# Antibody substitutions against a bacterial Rieske domain-containing protein

Target sequence: MLHMATWEKICSIADIPQGQRKSFPLGALDILVVSAGKHFYACSNECPVGGESLEDGDLQGHVMRCQAHSCRTDLSNGKCLSEADLEIAIFPLELRDGWIWVKA

Starting antibody Fv: VH: QVQLVQSGAEVKKPGASVKVSCKASGYSSNLRFNNWMRQAPGQGLEWMGWIDLDPGTTTYADKFQGRVTFTLDTSISTAYMELSRLRSDDTAVYYCARDWEFEGTSAYVMLIWGQGTLVTVSS VL: DVVMTQSPLSLPVTLGQPASISCRSSQSLLHGSGDTLLHWYLQKPGQSPQLLIYLVSNRASGVPDRFSGSGSGTDFTLKISRVEAEDVGVYYCMQSLKDPYTFGQGTKLEIK

Predicted structure:
């Protein structure tokens, strides 16, 4: 069956404090939601180099440093800054009535 | 429906501090960030930083780091900005502004502004 | 810092005629969510700034249809289809993508 992207209610805004992140299973996907400054980001919870979880990485601004490989991923576009041509999925995100919704 | 009312004008000498209040009336559960801006006479707008109303986390523009402090008194719905070691070039109108969460977007955008507070620093 | 550059800085306009204000950012204002974090404010004489347009092209509540915003990446435009006397003031573009949040220099619109 072909999967079509749909808006899914993931968590409340309060579930992701400033500078924090949390992963959420969504079917076959593992979605990482990140709070940085006044912004939320939604991406695949996987290092672009090795596929390890990004949840425990070092966050500076909107750049996540993977703990396993120290590669840096720009969460604004999903591109790896450490190795050319690698990237991860970035998902559209909306705030609705105090909740975070992601299109995946 | 939400309004921000700021404290009155202040005249200060160089080296002093000033504390400007910004009291919110009305209610919205999605108000999260209180921003502070200033505008020197005849000049443009300059962002100073914001405070997250819950849990009170602050961000200061580098230019003001070390001289400015944002605080909250949630019991009276009031945000405060204190600027220390005042100089004559701190003379400006100071504004507070609250973000609004626009439905179907990913962002908070400054919508509700206080009336401004003139702070004059002169010897 | 993201530099926001407006043009023109002074804009005398005849009542009923169109007006256009350009804003250029020193870097892209596109956020990973797909939103572009560029906003327009109007400061009427003696008043606080008021939000006109958010996220490039969305009119704030109560803003007349004669105001429209457009652009992408680094180049943005605010248009007023028919200027009215109440439109007098200073227009600012503003970016909220990167700290410090920054405003353009302002465009002073006057009726000639």
């Amino acid at each position: 069956m072909l999967h079509m992207a749909t808006w899914e209610k993931i968590c409340s805004i309060a579930d992701i404090p400033q500078g924090q992140r949390k992963s959420f299973p969504l079917g076959a996907l593992d979605i990482l939601v990140v709070s940085a400054g006044k912004h939320f980001y939604a991406c695949s919870n996987e290092c672009p180099v090795g596929g390890e979880s990004l949840e425990d990485g070092d966050l500076q601004g909107h750049v996540m440093r993977c703990q396993a490989h120290s590669c840096r991923t720009d969460l604004s576009n999903g591109k790896c800054l450490s190795e050319a041509d690698l990237e991860i999925a970035i998902f559209p995100l909306e705030l609705r009535d105090g909740w975070i919704w992601v299109k995946a | 429906q939400v309004q921000l009312v700021q404290s009155g004008a202040e005249v200060k000498k160089p080296g002093a501090s000033v504390k400007v209040s910004c009291k919110a009336s009305g209610y919205s559960s999605n108000l999260r960030f209180n921003n502070w801006m200033r505008q020197a006479p005849g000049q443009g707008l300059e962002w100073m930083g914001w405070i997250d109303l819950d849990p009170g986390t602050t961000t200061y523009a580098d230019k003001f780091q070390g001289r400015v402090t944002f605080t909250l008194d949630t019991s009276i719905s009031t945000a405060y900005m204190e600027l220390s070691r005042l100089r004559s070039d701190d003379t400006a109108v100071y504004y507070c502004a609250r973000d609004w969460e626009f439905e179907g977007t990913s962002a908070y955008v400054m919508l509700i502004w206080g009336q401004g507070t003139l702070v004059t620093v002169s010897s | 810092d993201v530099v926001m550059t407006q043009s023109p800085l002074s804009l005398p306009v005849t009542l009923g005629q169109p007006a256009s204000i350009s804003c250029r950012s020193s870097q892209s204002l596109l956020h990973g969510s797909g939103d572009t974090l560029l906003h327009w404010y109007l400061q009427k004489p003696g008043q606080s700034p008021q939000l006109l347009i958010y996220l490039v092209s969305n009119r704030a509540s109560g803003v007349p249809d004669r105001f429209s915003g457009s652009g992408s990446g680094t180049d943005f435009t605010l248009k007023i289809s028919r200027v009215e006397a109440e439109d007098v003031g200073v227009y600012y573009c503003m970016q909220s993508l990167k700290d410090p949040y920054t405003f353009g220099q302002g465009t002073k619109l006057e009726i000639k």

The site on the target includes G37 through Y41, a loop-and-strand stretch from I90 to D97, and nearby I13, Q18 and S76. Antibody residues are marked HC (heavy chain) or LC (light chain) and numbered sequentially along each chain; unmarked residues belong to the target.

All structures and binding outcomes here come from computational prediction, not measurement. Each mutant is compared with the parent sequence, meaning the best design so far.

## HC N35Q

Q: HC N35, in CDR-H1, hydrogen-bonds to target K38. What does a longer amide do?

A: Predicted binding is greatly reduced, and the complex cannot be modelled reliably. The extra methylene probably pushes the amide out of position.

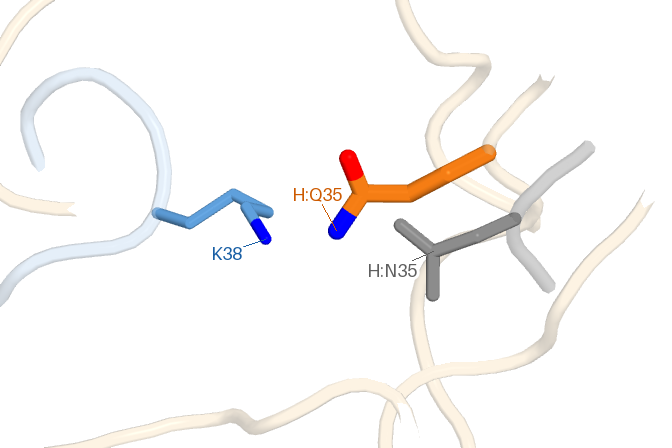
HC N35Q beside target K38, with the old side chain gray, the new one orange and the target blue. Throughout, dashed lines are the polar contacts of just the one model drawn; the description keeps to bonds found in a majority of the models.

## HC D99E

Q: HC D99, in CDR-H3, forms a salt bridge with K38. Can glutamate stand in?

A: The substitution is expected to hurt badly, and the antibody's placement becomes uncertain. Since the charge is conserved, side-chain length seems to matter here too.

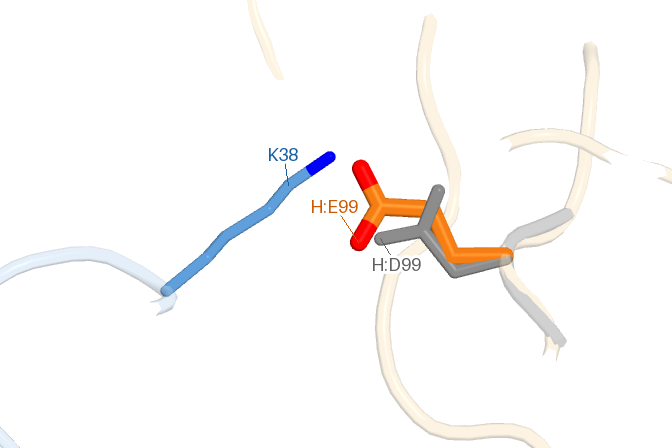
HC D99E near target K38, overlaid on the parent's pose.

## LC H31L

Q: LC H31, in CDR-L1, rests against H39 and Y41. How does leucine compare?

A: Predicted binding is essentially unchanged, and the parent sequence stays. Leucine touches Y41 and S76, while LC S33 gains contact with P92, perhaps offsetting the loss of H39.

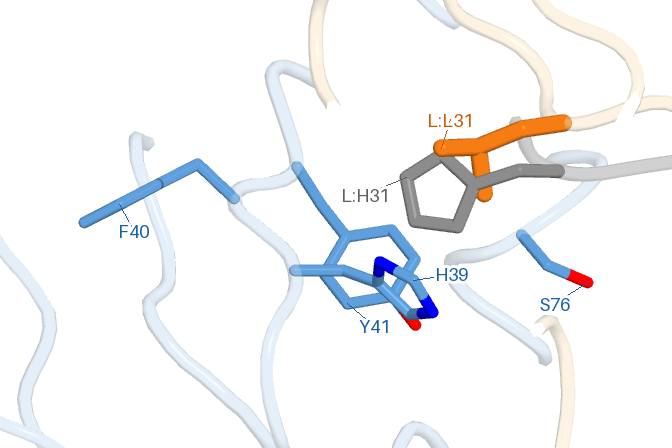
LC H31L with target H39, F40, Y41 and S76.

## HC E103D

Q: HC E103, in CDR-H3, lies against R96 and hydrogen-bonds to the D97 backbone. What if it is shortened?

A: Predicted binding is reduced. No dependable arrangement emerges, so aspartate's shorter reach is only a possible cause.

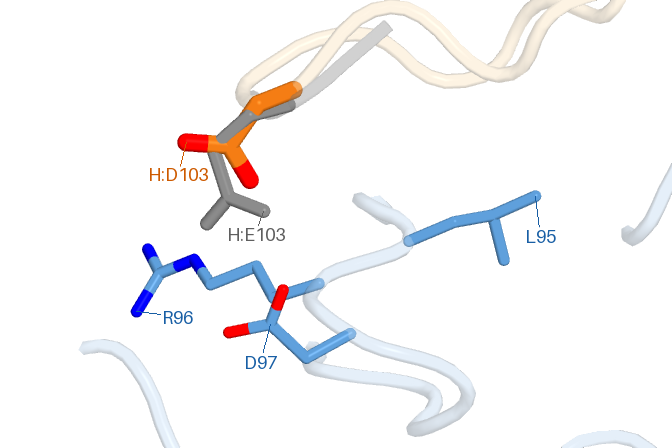
HC E103D with target L95, R96 and D97.

## HC T105R + HC S106D

Q: HC T105 shares a backbone hydrogen bond with L95, and HC S106 contacts L93. What happens when both become charged?

A: Predicted binding is sharply reduced, with no clear docking geometry. Charges may suit this leucine-bearing strand poorly, though neither substitution can be blamed alone.

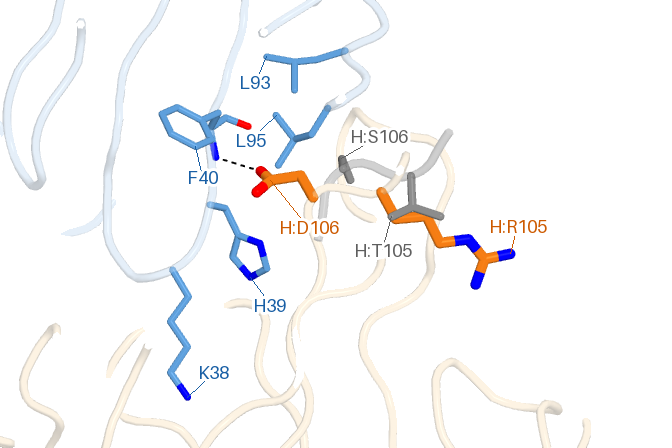
HC T105R + HC S106D with target K38, H39, F40, L93 and L95.

## LC L97F

Q: LC L97, in CDR-L3, hydrogen-bonds to H39 through its backbone. Does a phenylalanine side chain make a difference?

A: Predicted binding is improved, and LC L97F enters the parent sequence. The same hydrogen bond persists, so the contacts do not explain the gain.

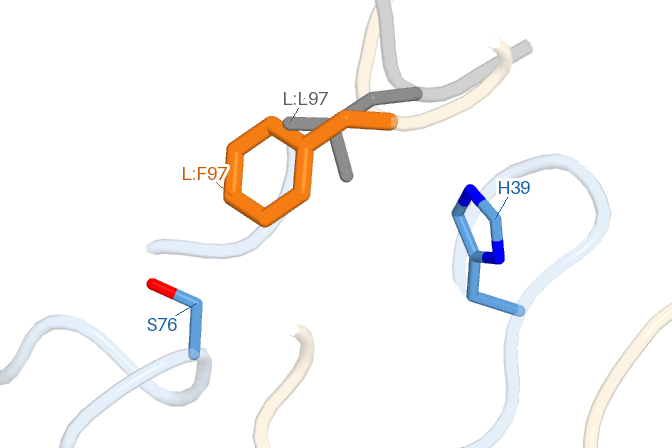
LC L97F with target H39 and S76.

## LC Y101W

Q: LC Y101, in CDR-L3, leans against K38. How does tryptophan fare?

A: It is expected to hurt severely. The modelled complex becomes unreliable, possibly because the larger ring crowds the space around the lysine.

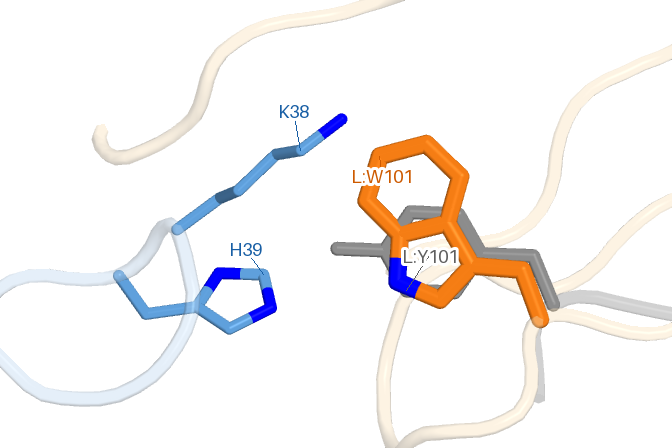
LC Y101W with target K38 and H39.

## HC E101I + LC G32N

Q: HC E101 contacts L95, and LC G32 makes a backbone-to-backbone hydrogen bond with S76. What do isoleucine and asparagine bring?

A: Together they greatly reduce predicted binding. Isoleucine still touches L95, while asparagine bonds to the L75 backbone and contacts S76 and I90. LC H31 gains a bond to the F40 backbone, but HC E103 and HC G104 lose theirs to the backbones of D97 and L95. Those CDR-H3 losses may outweigh the gains.

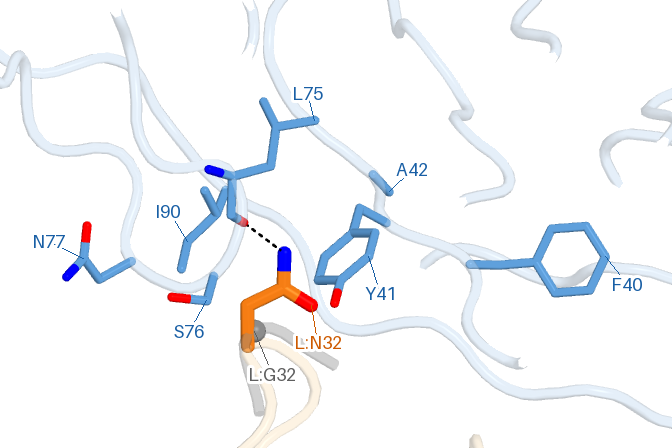
LC G32N with target residues including L75, S76 and I90.

## LC F97H

Q: LC F97 holds H39 through a backbone hydrogen bond. What about histidine, a smaller, polar ring?

A: Predicted binding is reduced. The bond disappears, and histidine only grazes H39 and S76. Leucine and phenylalanine both keep that bond, suggesting that a nonpolar side chain helps position the loop.

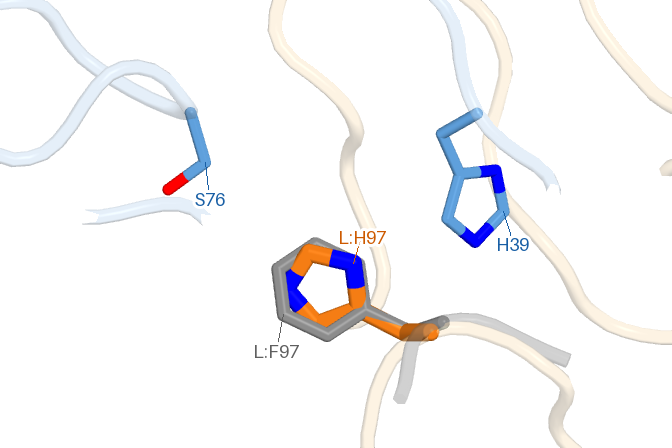
LC F97H with target H39 and S76.

## HC T105S

Q: HC T105 pairs its backbone with that of L95. Does removing its methyl group matter?

A: Predicted binding is much reduced. The hydrogen bond survives, leaving no explanation in the contacts; threonine's branching may help shape CDR-H3.

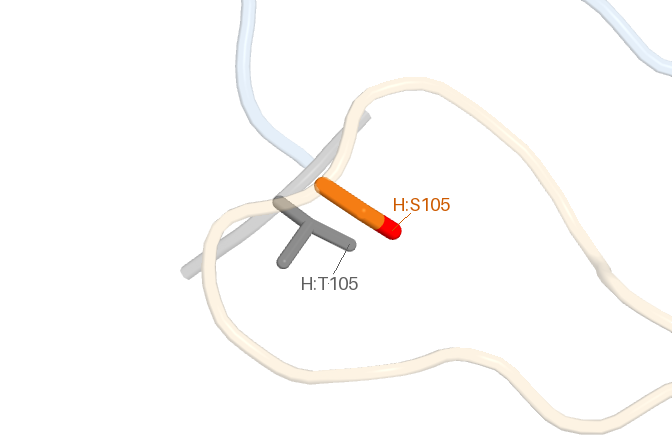
HC T105S, with no target residue near enough to draw.

## LC G32D

Q: LC G32 meets S76 backbone to backbone. What follows from placing aspartate here?

A: This is expected to hurt considerably, and no trustworthy pose results. As the asparagine-containing mutant also suggests, this part of CDR-L1 may need glycine's small size or flexibility.

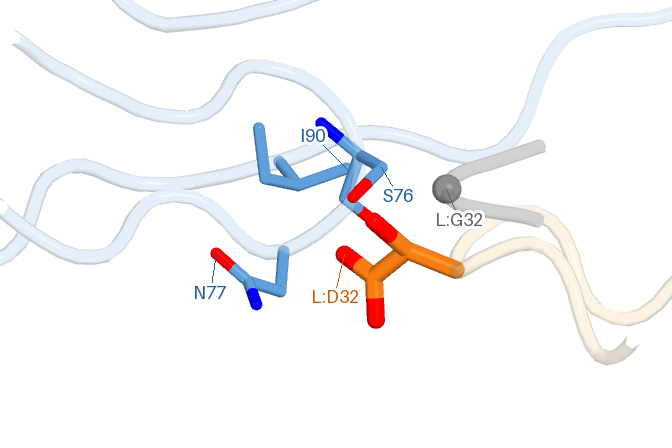
LC G32D with target S76, N77 and I90.

## HC E103D + LC H31Y

Q: HC E103 engages R96 and D97, while LC H31 touches H39 and Y41. How does a shorter acid combine with a larger ring?

A: Predicted binding is strongly reduced. Aspartate keeps glutamate's contacts, and tyrosine spans H39, F40 and Y41, bonding to the F40 backbone. However, HC S106 leaves L93 and LC G32 loses its bond to S76, so the pair may shift the wider interface.

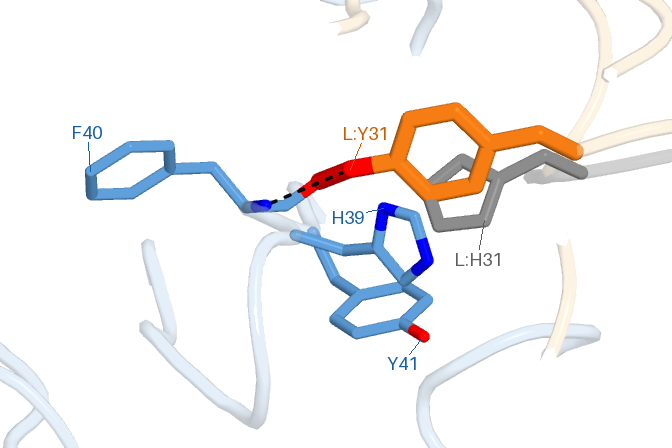
LC H31Y with target H39, F40 and Y41.

## LC L37F

Q: LC L37, in CDR-L1, scarcely reaches H39. What does phenylalanine do there?

A: Predicted binding is greatly improved, and the substitution is carried forward. The ring now sits against H39, probably filling space that leucine leaves open.

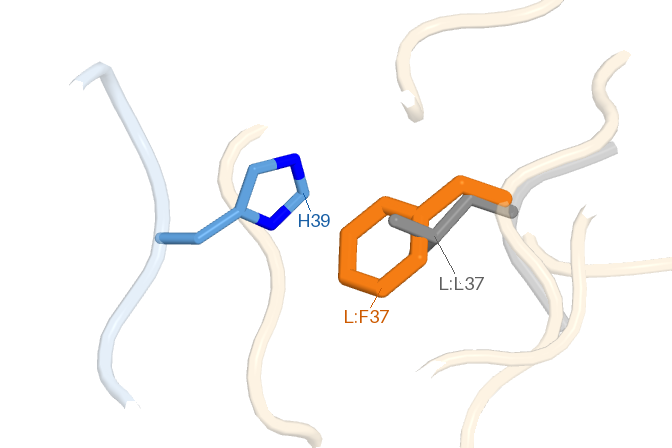
LC L37F with target H39.

## HC T105D + HC Y108F

Q: HC T105 bonds to the L95 backbone, and HC Y108 nestles against the same residue. What if the first becomes acidic and the second loses its hydroxyl?

A: The pair is expected to hurt greatly, and the binding geometry is left unresolved. Losing threonine could be enough, given the serine result, but the two effects cannot be separated.

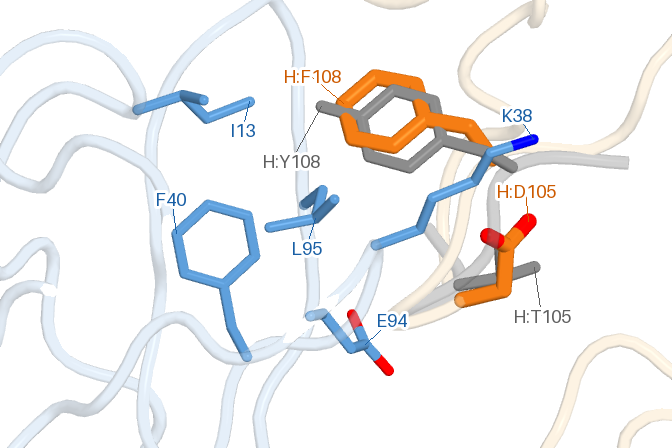
HC T105D + HC Y108F with target I13, K38, F40, E94 and L95.

## HC N35L + HC D99G

Q: HC N35 and HC D99 both make polar contacts with K38. Can leucine and glycine replace them?

A: Predicted binding is drastically reduced, with no credible placement of the antibody. Neither replacement offers the lysine a side-chain hydrogen bond or an opposite charge, which likely explains the loss.

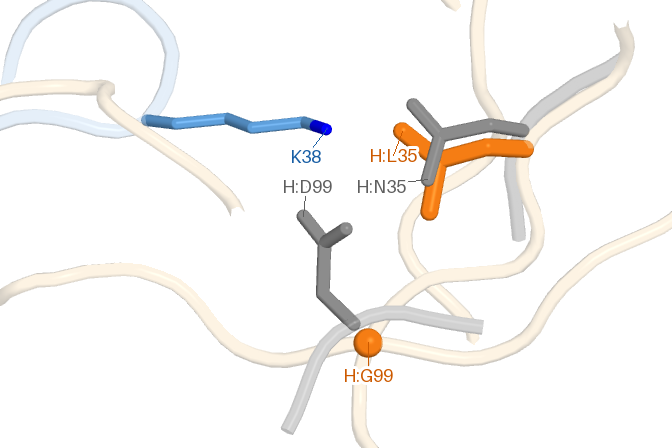
HC N35L + HC D99G near target K38, overlaid on the parent's pose.

## HC Y108I

Q: HC Y108, in CDR-H3, lies alongside L95. Does isoleucine serve the same role?

A: A large reduction in binding is predicted. Contact with L95 remains, so the cause is unclear; a branched side chain may not reproduce tyrosine's broad, flat surface.

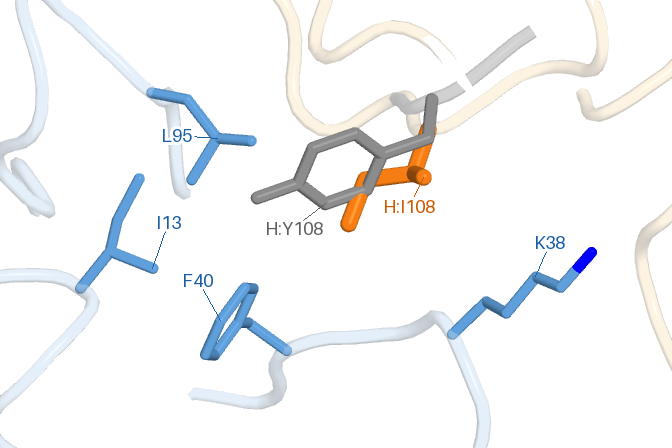
HC Y108I with target I13, K38, F40 and L95.

## HC D52N + LC Y101E

Q: HC D52, in CDR-H2, just brushes Q18, and LC Y101 contacts K38. What comes of neutralizing the first and making the second acidic?

A: Predicted binding is about unchanged, and neither substitution is kept from this mutant. Asparagine hydrogen-bonds to Q18, and glutamate forms a salt bridge with K38. The cost of stripping water from these polar groups may cancel the benefit.

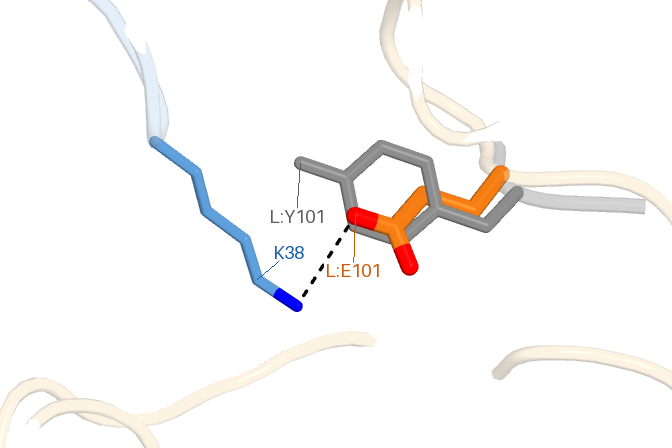
LC Y101E with target K38.

## HC E101Q + LC Y101E

Q: HC E101 touches L95, and LC Y101 flanks K38. What happens with glutamine at the first and glutamate at the second?

A: The pair is expected to help, and both join the parent sequence. Glutamine keeps the L95 contact, glutamate forms a salt bridge with K38, and HC D52 gains a hydrogen bond to Q18. A neutral group beside leucine and an acid beside lysine plausibly match the target better, although neither substitution is tested alone.

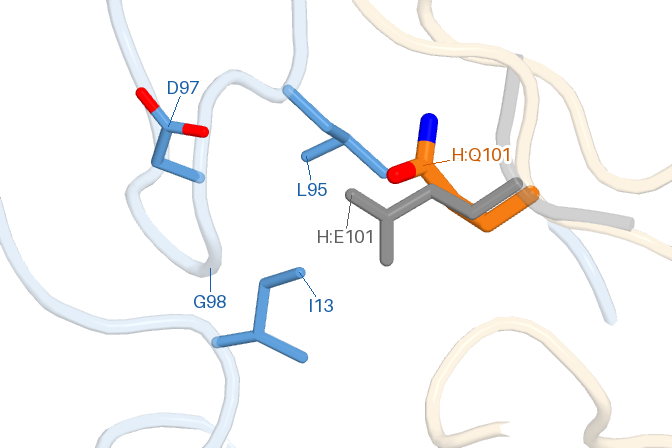
HC E101Q with target I13, L95, D97 and G98.

## HC E101Q + LC L37F + LC L97F + LC Y101E

The best design overall carries these four substitutions. Its predicted binding is greatly improved over the start, and its interface is modelled with confidence.

Final sequence: VH: QVQLVQSGAEVKKPGASVKVSCKASGYSSNLRFNNWMRQAPGQGLEWMGWIDLDPGTTTYADKFQGRVTFTLDTSISTAYMELSRLRSDDTAVYYCARDWQFEGTSAYVMLIWGQGTLVTVSS VL: DVVMTQSPLSLPVTLGQPASISCRSSQSLLHGSGDTFLHWYLQKPGQSPQLLIYLVSNRASGVPDRFSGSGSGTDFTLKISRVEAEDVGVYYCMQSFKDPETFGQGTKLEIK

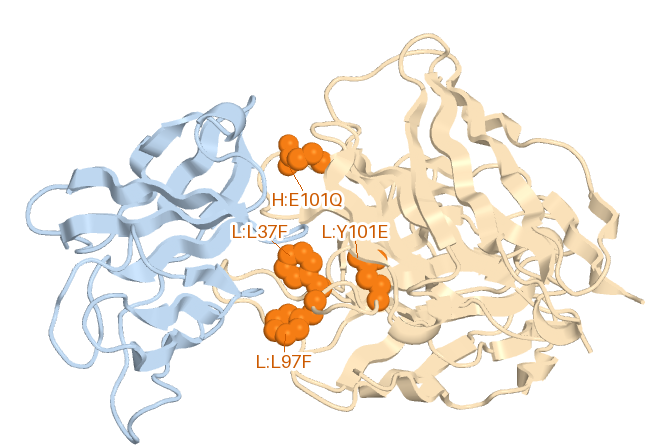
The final complex, with the target pale blue, the antibody pale orange and the substituted side chains as orange spheres.

## What this target wants from a binder

The predictions favor a closely fitted pocket around K38: a short amide at HC N35, a short acid at HC D99, and aromatic walls from HC F33 and HC W50. A second acid, LC E101, is favored in combination with neutral HC Q101.

Around H39, they favor phenylalanine at LC 37 for direct packing, and also at LC 97, whose backbone joins that of LC S96 in hydrogen-bonding to the histidine.

Along L93 to D97, the preferred CDR-H3 makes backbone hydrogen bonds to L95 through HC G104 and HC T105. It keeps that threonine, the long acid at HC E103 and the tyrosine at HC Y108.

The predictions argue against lengthening or removing the heavy chain's polar partners for K38, placing tryptophan at LC 101 or histidine at LC 97, and replacing LC G32 with aspartate. Conservative substitutions also deserve caution, since even one carbon more or less can greatly reduce predicted binding.